Nanobody variants against an ArsR-type helix-turn-helix protein

The target is an ArsR-type helix-turn-helix domain protein from Pseudomonadota. The site considered here spans a helical surface of mixed hydrophobic and charged residues, an adjoining loop, and two strands joined by a turn.

Target sequence: MTETHQPCCTELPEMSSEQLARLASLFRLLGDEGRLKLVMACIDAPQPVCCLSEISGMSQPLTSHHLRGLREARILKSSRRGKQVLYELDDHHIRHVVLDLASHVLEPCD

Starting nanobody sequence: EVQLLESGGGEVQPGGSLRLSCAASGFTFSTSWISWYRQAPGKQREWVSYIIAGNLTFYAESVKGRFTISRDNAKNTLYLQMSSLRAEDTAVYYCAKIDSNPEDTDDRDGLYVWGQGTLVTVKP

In silico complex, binder last:
Amino acid sequence: MTETHQPCCTELPEMSSEQLARLASLFRLLGDEGRLKLVMACIDAPQPVCCLSEISGMSQPLTSHHLRGLREARILKSSRRGKQVLYELDDHHIRHVVLDLASHVLEPCD
Amino acid sequence: EVQLLESGGGEVQPGGSLRLSCAASGFTFSTSWISWYRQAPGKQREWVSYIIAGNLTFYAESVKGRFTISRDNAKNTLYLQMSSLRAEDTAVYYCAKIDSNPEDTDDRDGLYVWGQGTLVTVKP
């Protein structure tokens, strides 16, 4: 006798091949230590490029290059305040994913 | 109104330790980004350390392994424990909060609310 597991759950939408490829691309972008440092620096507040460069240890041109890729992937978004450009997380989903995985990594080995 | 007040600075011998405090008020401390910066004589302010949600901590390479940032949300206080101090650590230390709605500015420092600073001097 086979059991079904759908008592109260809403069916999950099926992802197209294009949507799945985009999701995989987001994970590949986050899988770089330098880009991950940039994303994590933006968890709680917008950050100027110079601060992100200091945090990541990358040059400002390289930092800006990575930030552009993260913005194009809609992981980050940018805004201007005069001559300053700030980056912040685009939405709460990325924040939750990154914080949950960071918490997993930081769990003590007991 | 947002207020940040640094304390704990002083003179110390090389290799010594100090603990800086930043008392904060006028905002929700536990969910805010707050950072340590420093400014040596004749130099621009430089980032030192910050802490975010999940107690994730980040350090400038020049202080990594010697400084520890922490916070006490019950006391609305940010800390910087400094050890193995060197002459190049001599600076005025500031805590800074990024402004939630900053005015347009040409200067990075205008994006932040700053305390008055506390002087750390590492004697030769």

All structures and effects on binding are a prediction model's estimates, presumably reasonable but never measured. Numbering is sequential along each chain and follows no antibody scheme. Every substitution is in the binder, and each variant is built on and compared with the current lead, initially the starting nanobody.

Changing alanine 53 to arginine in CDR2 and tyrosine 112 to phenylalanine in CDR3 is expected to enhance affinity greatly. The starting nanobody has no reliable placement on the target. Now Arg53 forms a salt bridge with target Asp44 and rests against Leu99, despite the like charge of target Arg95 nearby, while Phe112 meets target Cys51. Either substitution could be responsible, and both are carried forward.

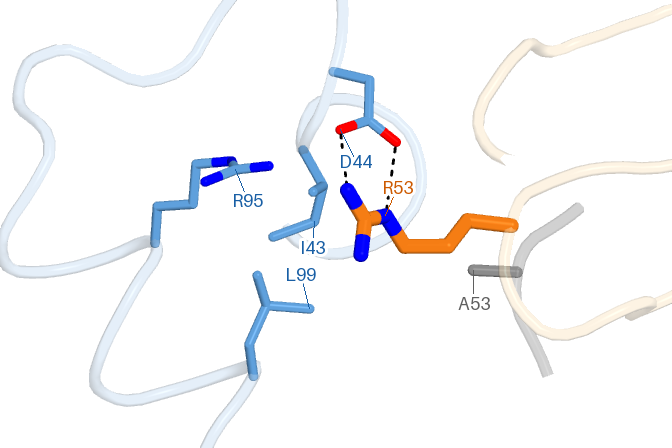
Alanine 53 (gray) to arginine (orange) beside target Ile43, Asp44, Arg95 and Leu99 (blue), with the old binder laid onto the new pose. Each close-up shows one of several predicted models, with close polar atoms joined by dashes; the text counts only contacts that most of the models share.

With threonine 105 to glutamate in CDR3, predicted affinity decreases. The Thr105 backbone hydrogen-bonds to the backbones of target Arg81 and Lys83, whereas the variant cannot be placed reliably. The longer side chain may fit poorly against this turn.

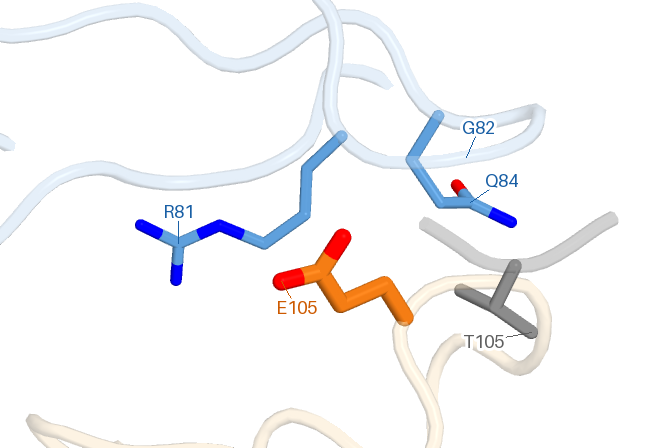
Threonine 105 to glutamate, with target Arg81, Gly82 and Gln84.

A variant combining isoleucine 52 to arginine, isoleucine 98 to leucine and threonine 105 to valine is predicted to bind far worse. In the current lead, Ile52 in CDR2 has no consistent partner, Ile98 in CDR3 only grazes target Pro46 to Pro48, and Thr105 makes its backbone bonds. No dependable complex remains, and the loss cannot be assigned to one substitution.

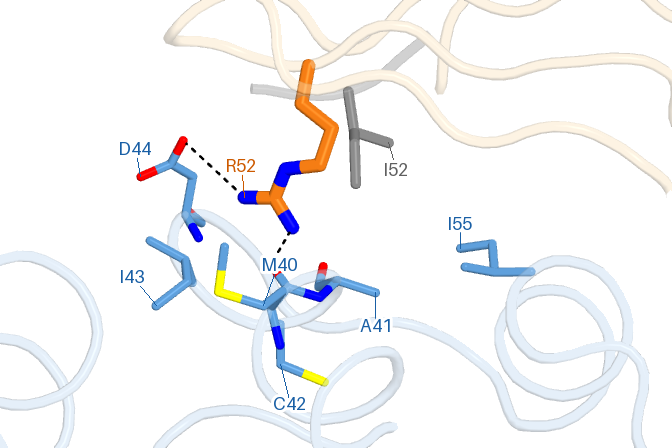
Isoleucine 52 to arginine, with target Met40 to Asp44 and Ile55.

Changing aspartate 106 to valine and arginine 108 to methionine, both in CDR3, is expected to reduce affinity sharply. Asp106 hydrogen-bonds to the backbone of target Lys83 and, through its own backbone, to Gln84. Arg108 lies against target Cys50 and forms a salt bridge with Glu54. Neither hydrophobic replacement can supply those polar side-chain interactions, which may explain why the variant has no clear binding mode.

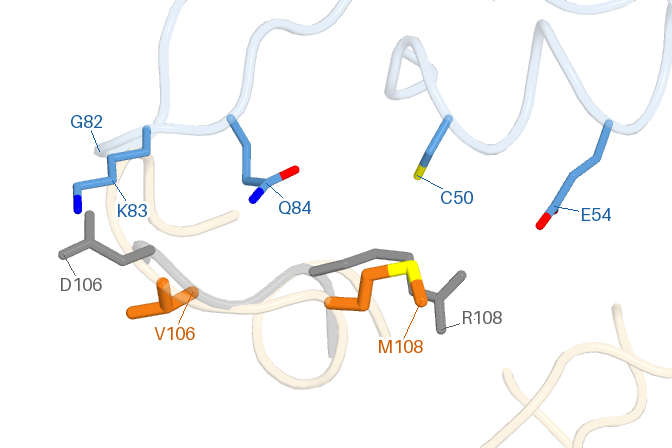
Aspartate 106 to valine and arginine 108 to methionine, overlaid on the earlier pose, with target Cys50, Glu54, Lys83 and Gln84.

Asparagine 101 to glutamate in CDR3, together with threonine 105 to glutamate, is expected to give a weaker binder. Asn101 only brushes target Arg81, next to the backbone bonds of Thr105, and the variant's placement is uncertain. The result resembles that of Glu105 alone, so Glu101 offers no evident rescue.

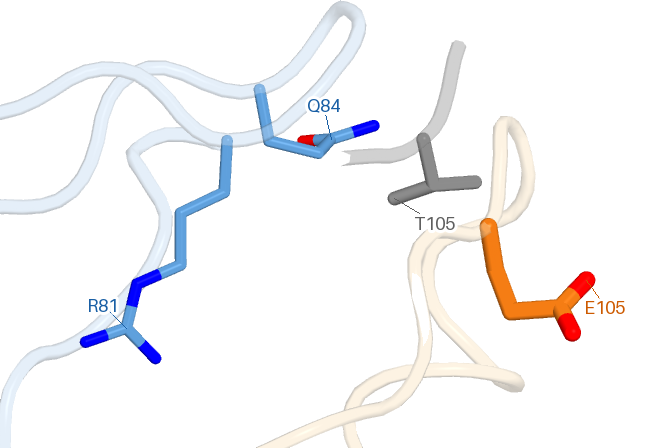
Threonine 105 to glutamate, with target Arg81 and Gln84.

Predicted affinity decreases steeply with arginine 53 to serine and arginine 108 to serine. The arginines pair with target Asp44 and Glu54 and lie against Leu99 and Cys50, respectively. Serine has neither their charge nor their reach, and no convincing complex forms in the model, though each substitution's share is unknown.

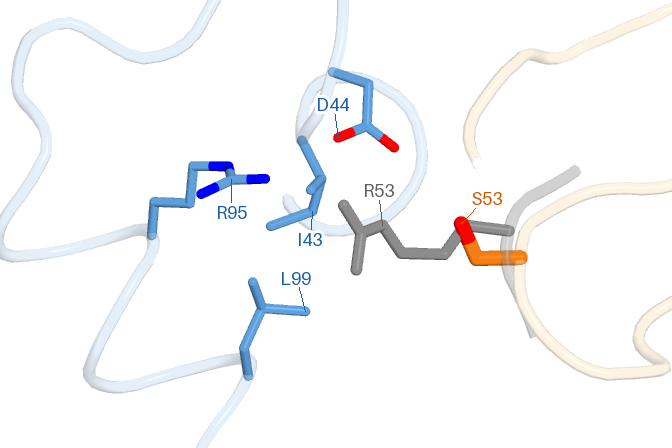
Arginine 53 to serine, overlaid on the earlier pose, with target Ile43, Asp44, Arg95 and Leu99.

The variant with aspartate 107 to asparagine in CDR3 is predicted to bind much worse. Asp107 makes only marginal contact with target Gln84, yet the variant loses its defined placement. The contacts do not explain this, although the charge might help to shape the loop.

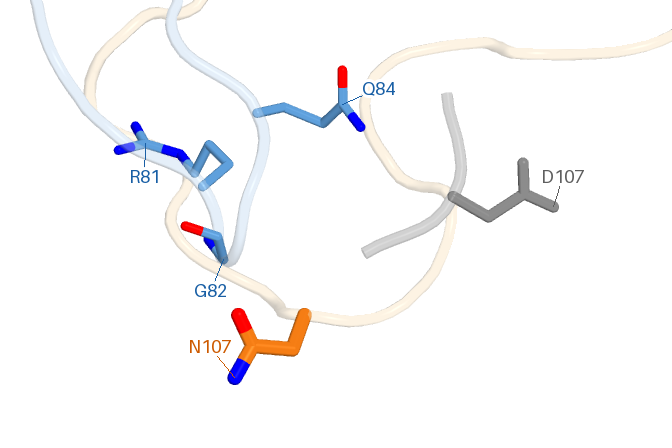
Aspartate 107 to asparagine, overlaid on the earlier pose, with target Arg81, Gly82 and Gln84.

With glutamate 103 to proline in CDR3, predicted affinity increases greatly. Both residues merely skim target Arg81, so the benefit may come from proline restricting the loop's shape. Elsewhere, binder Trp33 gains contact with target Ala45, and binder Trp47 and Arg53 gain backbone hydrogen bonds to target Glu54 and Asp44, while some CDR3 packing on target Arg81 and Gly82 is lost. This variant becomes the current lead.

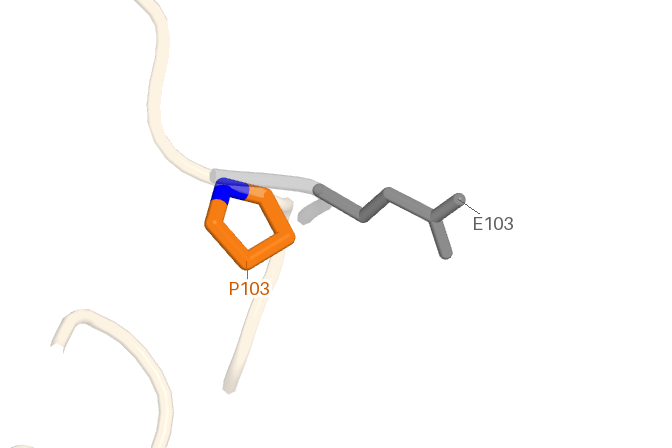
Glutamate 103 to proline, with no target residue close enough to be drawn.

Aspartate 106 to valine, now on its own, is expected to reduce affinity severely. Asp106 holds target Lys83 and Gln84 as before, and with valine the model finds no trustworthy pose. The side-chain hydrogen bond to the target Lys83 backbone, which valine cannot make, probably helps anchor CDR3.

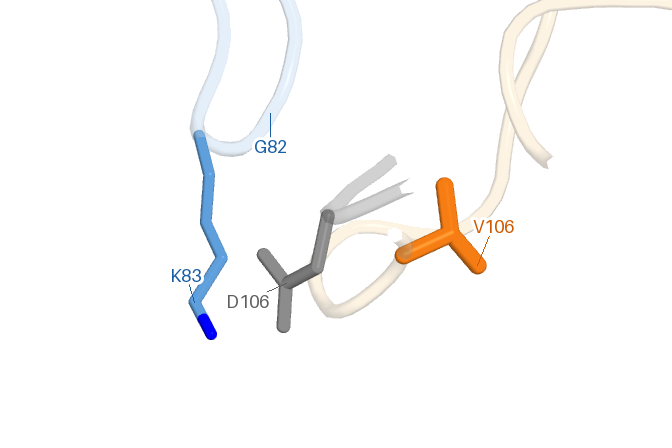
Aspartate 106 to valine, with target Gly82 and Lys83.

Changing tyrosine 50 to leucine in CDR2 is expected to give a much weaker binder. Tyrosine spans target Ala41 and Ile55, while leucine reaches only Ile55. Other contacts shift both ways: binder Phe58 gains target Ile55, for example, and binder Trp47 loses its bond to target Glu54. The broad ring seems to cover this helical patch better.

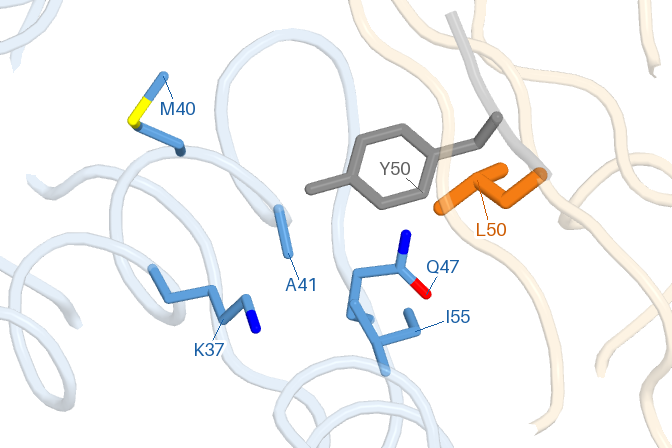
Tyrosine 50 to leucine, with target Lys37, Met40, Ala41, Gln47 and Ile55.

A variant combining tryptophan 33 to glycine in CDR1, glycine 54 to isoleucine in CDR2 and threonine 105 to serine is predicted to bind far better. Trp33 lies across target Asp44, Ala45 and Gln47, whereas Gly33 hardly reaches Asp44. Ile54 adds hydrophobic contact with target Leu99 where glycine had no steady partner, and Ser105 keeps the backbone bonds. Binder Tyr50 also gains a hydrogen bond to target Gln47, and binder Ile52 settles against target Asp44. Removing the bulky tryptophan may let CDR2 sit closer, but no substitution is isolated. All three pass into the current lead.

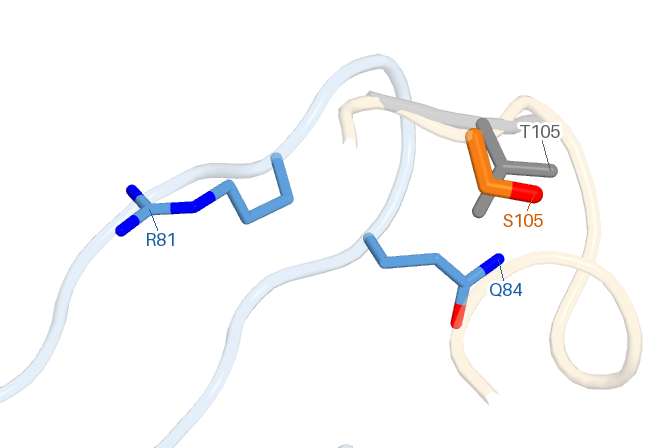
Threonine 105 to serine, with target Arg81 and Gln84.

Predicted affinity decreases sharply with isoleucine 52 to threonine and serine 105 to arginine. Ile52 now sits against target Met40, Ile43 and Asp44, and the smaller, polar threonine keeps only faint contact. Arg105 lacks the backbone bonds to target Arg81 and Lys83. Both parts of the interface are disturbed, so either substitution could be responsible.

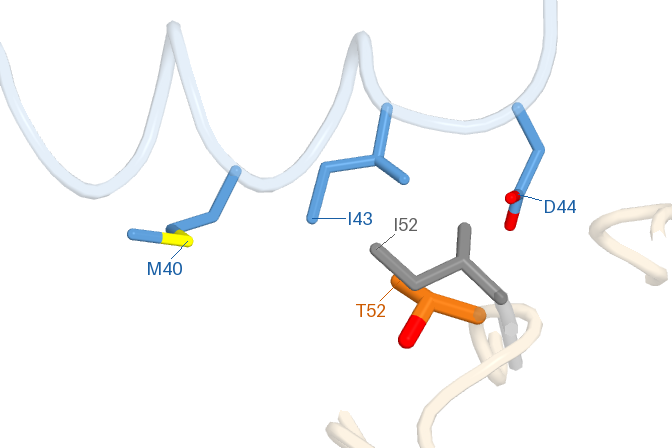
Isoleucine 52 to threonine, with target Met40, Ile43 and Asp44.

Tyrosine 50 to lysine, paired with serine 100 to tyrosine in CDR3, is expected to reduce affinity greatly. Lys50 keeps the hydrogen bond to target Gln47 but gives up Ala41 and Ile55. Ser100 scarcely reaches target Pro46, while Tyr100 engages Pro46, Arg81 and Leu86, and binder Asn101 and Pro102 lose their bonds to target Arg81. The result fits a need for the ring at position 50, though Tyr100 may also displace its neighbors.

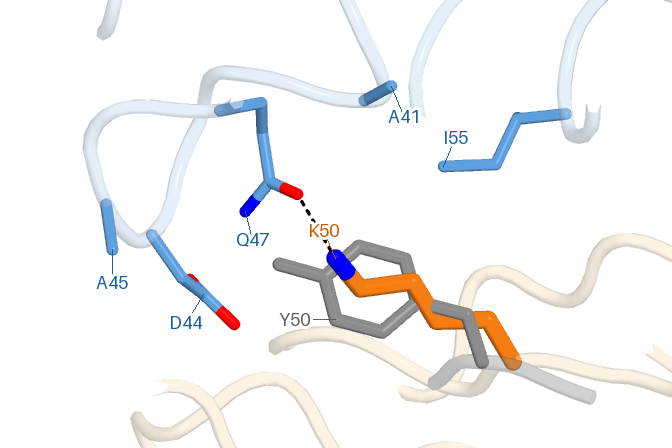
Tyrosine 50 to lysine, with target Ala41, Asp44, Ala45, Gln47 and Ile55.

The variant with isoleucine 52 to leucine, asparagine 101 to aspartate and arginine 108 to tyrosine is predicted to bind worse. Leu52 loses target Met40, Asp101 turns a hydrogen bond with target Arg81 into a salt bridge, and Tyr108 trades the salt bridge with target Glu54 for contact with Pro48. A poorer fit at position 52 is one possible cause, but the effects cannot be separated.

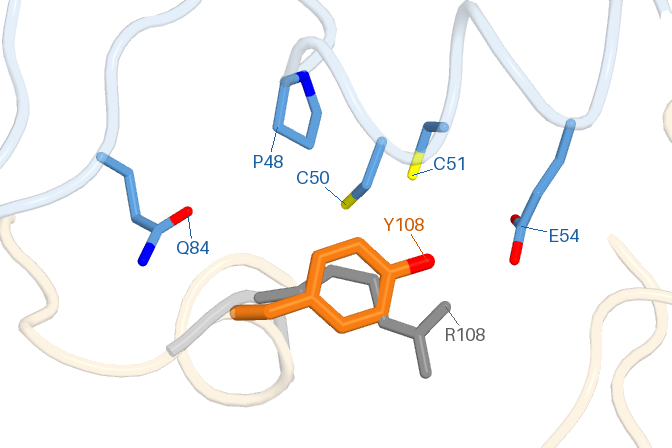
Arginine 108 to tyrosine, with target Pro48, Cys50, Cys51, Glu54 and Gln84.

Changing aspartate 104 to glutamate in CDR3 leaves predicted affinity about the same. The longer side chain keeps the charge and the contact with target Arg81, and losing Gly82 appears to cost little. The current lead retains Asp104.

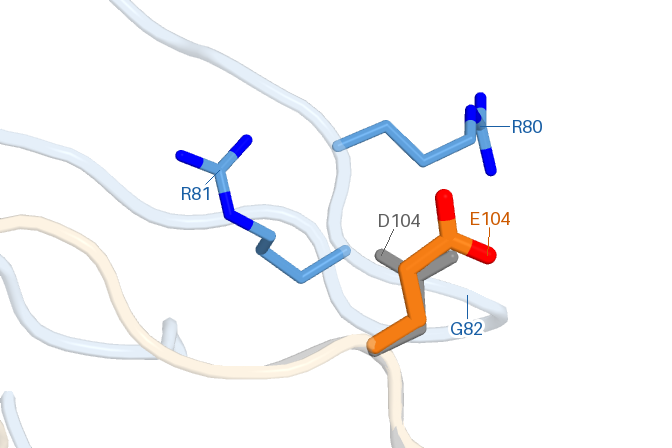
Aspartate 104 to glutamate, with target Arg80, Arg81 and Gly82.

With leucine 56 to isoleucine in CDR2 and arginine 108 to leucine, the nanobody is predicted to bind about equally well. Ile56 firms up a glancing contact with target Met40. Leu108 loses the salt bridge to target Glu54 but keeps Cys50 and Cys51 and adds Pro48. That salt bridge seems dispensable here, unless Ile56 offsets its loss. Neither substitution is kept.

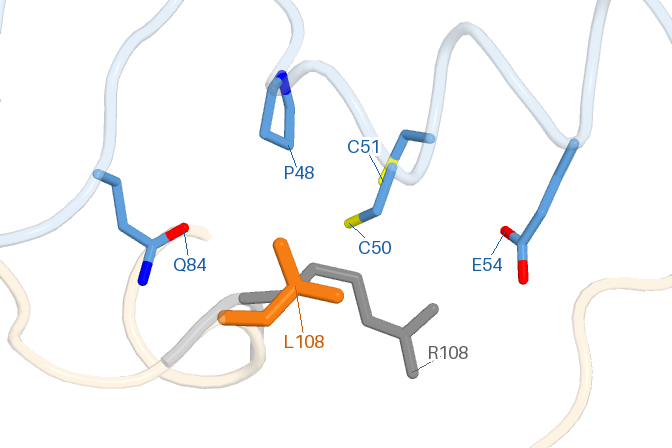
Arginine 108 to leucine, with target Pro48, Cys50, Cys51, Glu54 and Gln84.

Serine 105 to aspartate is expected to have little effect on affinity. The backbone bonds to target Arg81 and Lys83 give way to light contacts along the turn, while binder Asp106 gains a hydrogen bond to the target Lys83 backbone, perhaps in compensation. The current lead keeps Ser105.

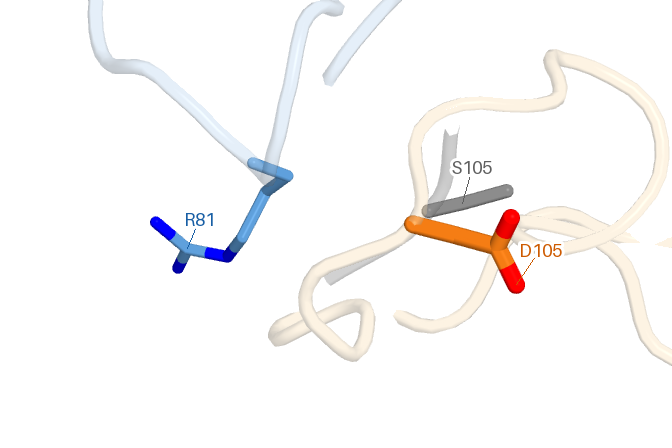
Serine 105 to aspartate, with target Arg81.

The best design overall differs from the start by Gly33, Arg53, Ile54, Pro103, Ser105 and Phe112. It has a confidently modelled interface and is expected to be a far stronger binder than the starting nanobody.

Its sequence: EVQLLESGGGEVQPGGSLRLSCAASGFTFSTSGISWYRQAPGKQREWVSYIIRINLTFYAESVKGRFTISRDNAKNTLYLQMSSLRAEDTAVYYCAKIDSNPPDSDDRDGLFVWGQGTLVTVKP

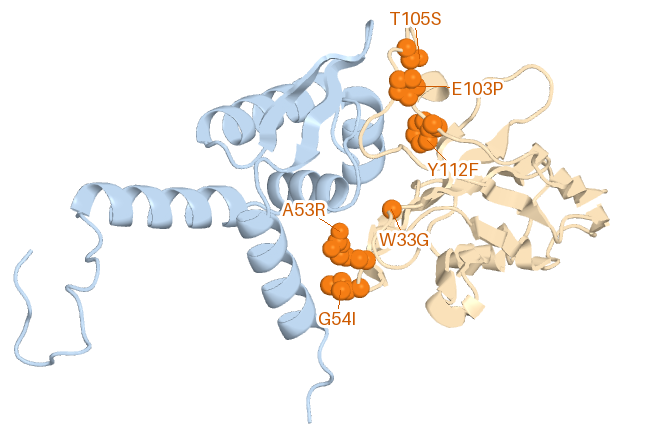
The whole final complex, with the target pale blue, the binder pale orange and side chains that differ from the start as orange spheres.

The predictions favor a binder that covers the target's helices with CDR2 and holds its strands and turn with CDR3. On the helices, they favor an aromatic Tyr50 over target Ala41 and Ile55, flanked by binder Trp47 and Phe58. Hydrophobic Ile52 and Ile54 against target Met40, Ile43 and Leu99, a positive Arg53 at target Asp44, a small residue at 33 and Phe112 on target Cys51 also belong to the favored pattern, though their support comes from combined substitutions.

In CDR3, the predictions favor proline at 103, aspartates at 106 and 107, and a short polar residue such as serine or aspartate at 105. Position 104 accepts either acidic residue, and 108 can cover target Cys50 and Cys51 with arginine or, alongside Ile56, with leucine. They argue against leucine at 50, valine at 106, asparagine at 107 and glutamate at 105, and less directly against lysine at 50, arginine at 105 or replacing Ile52.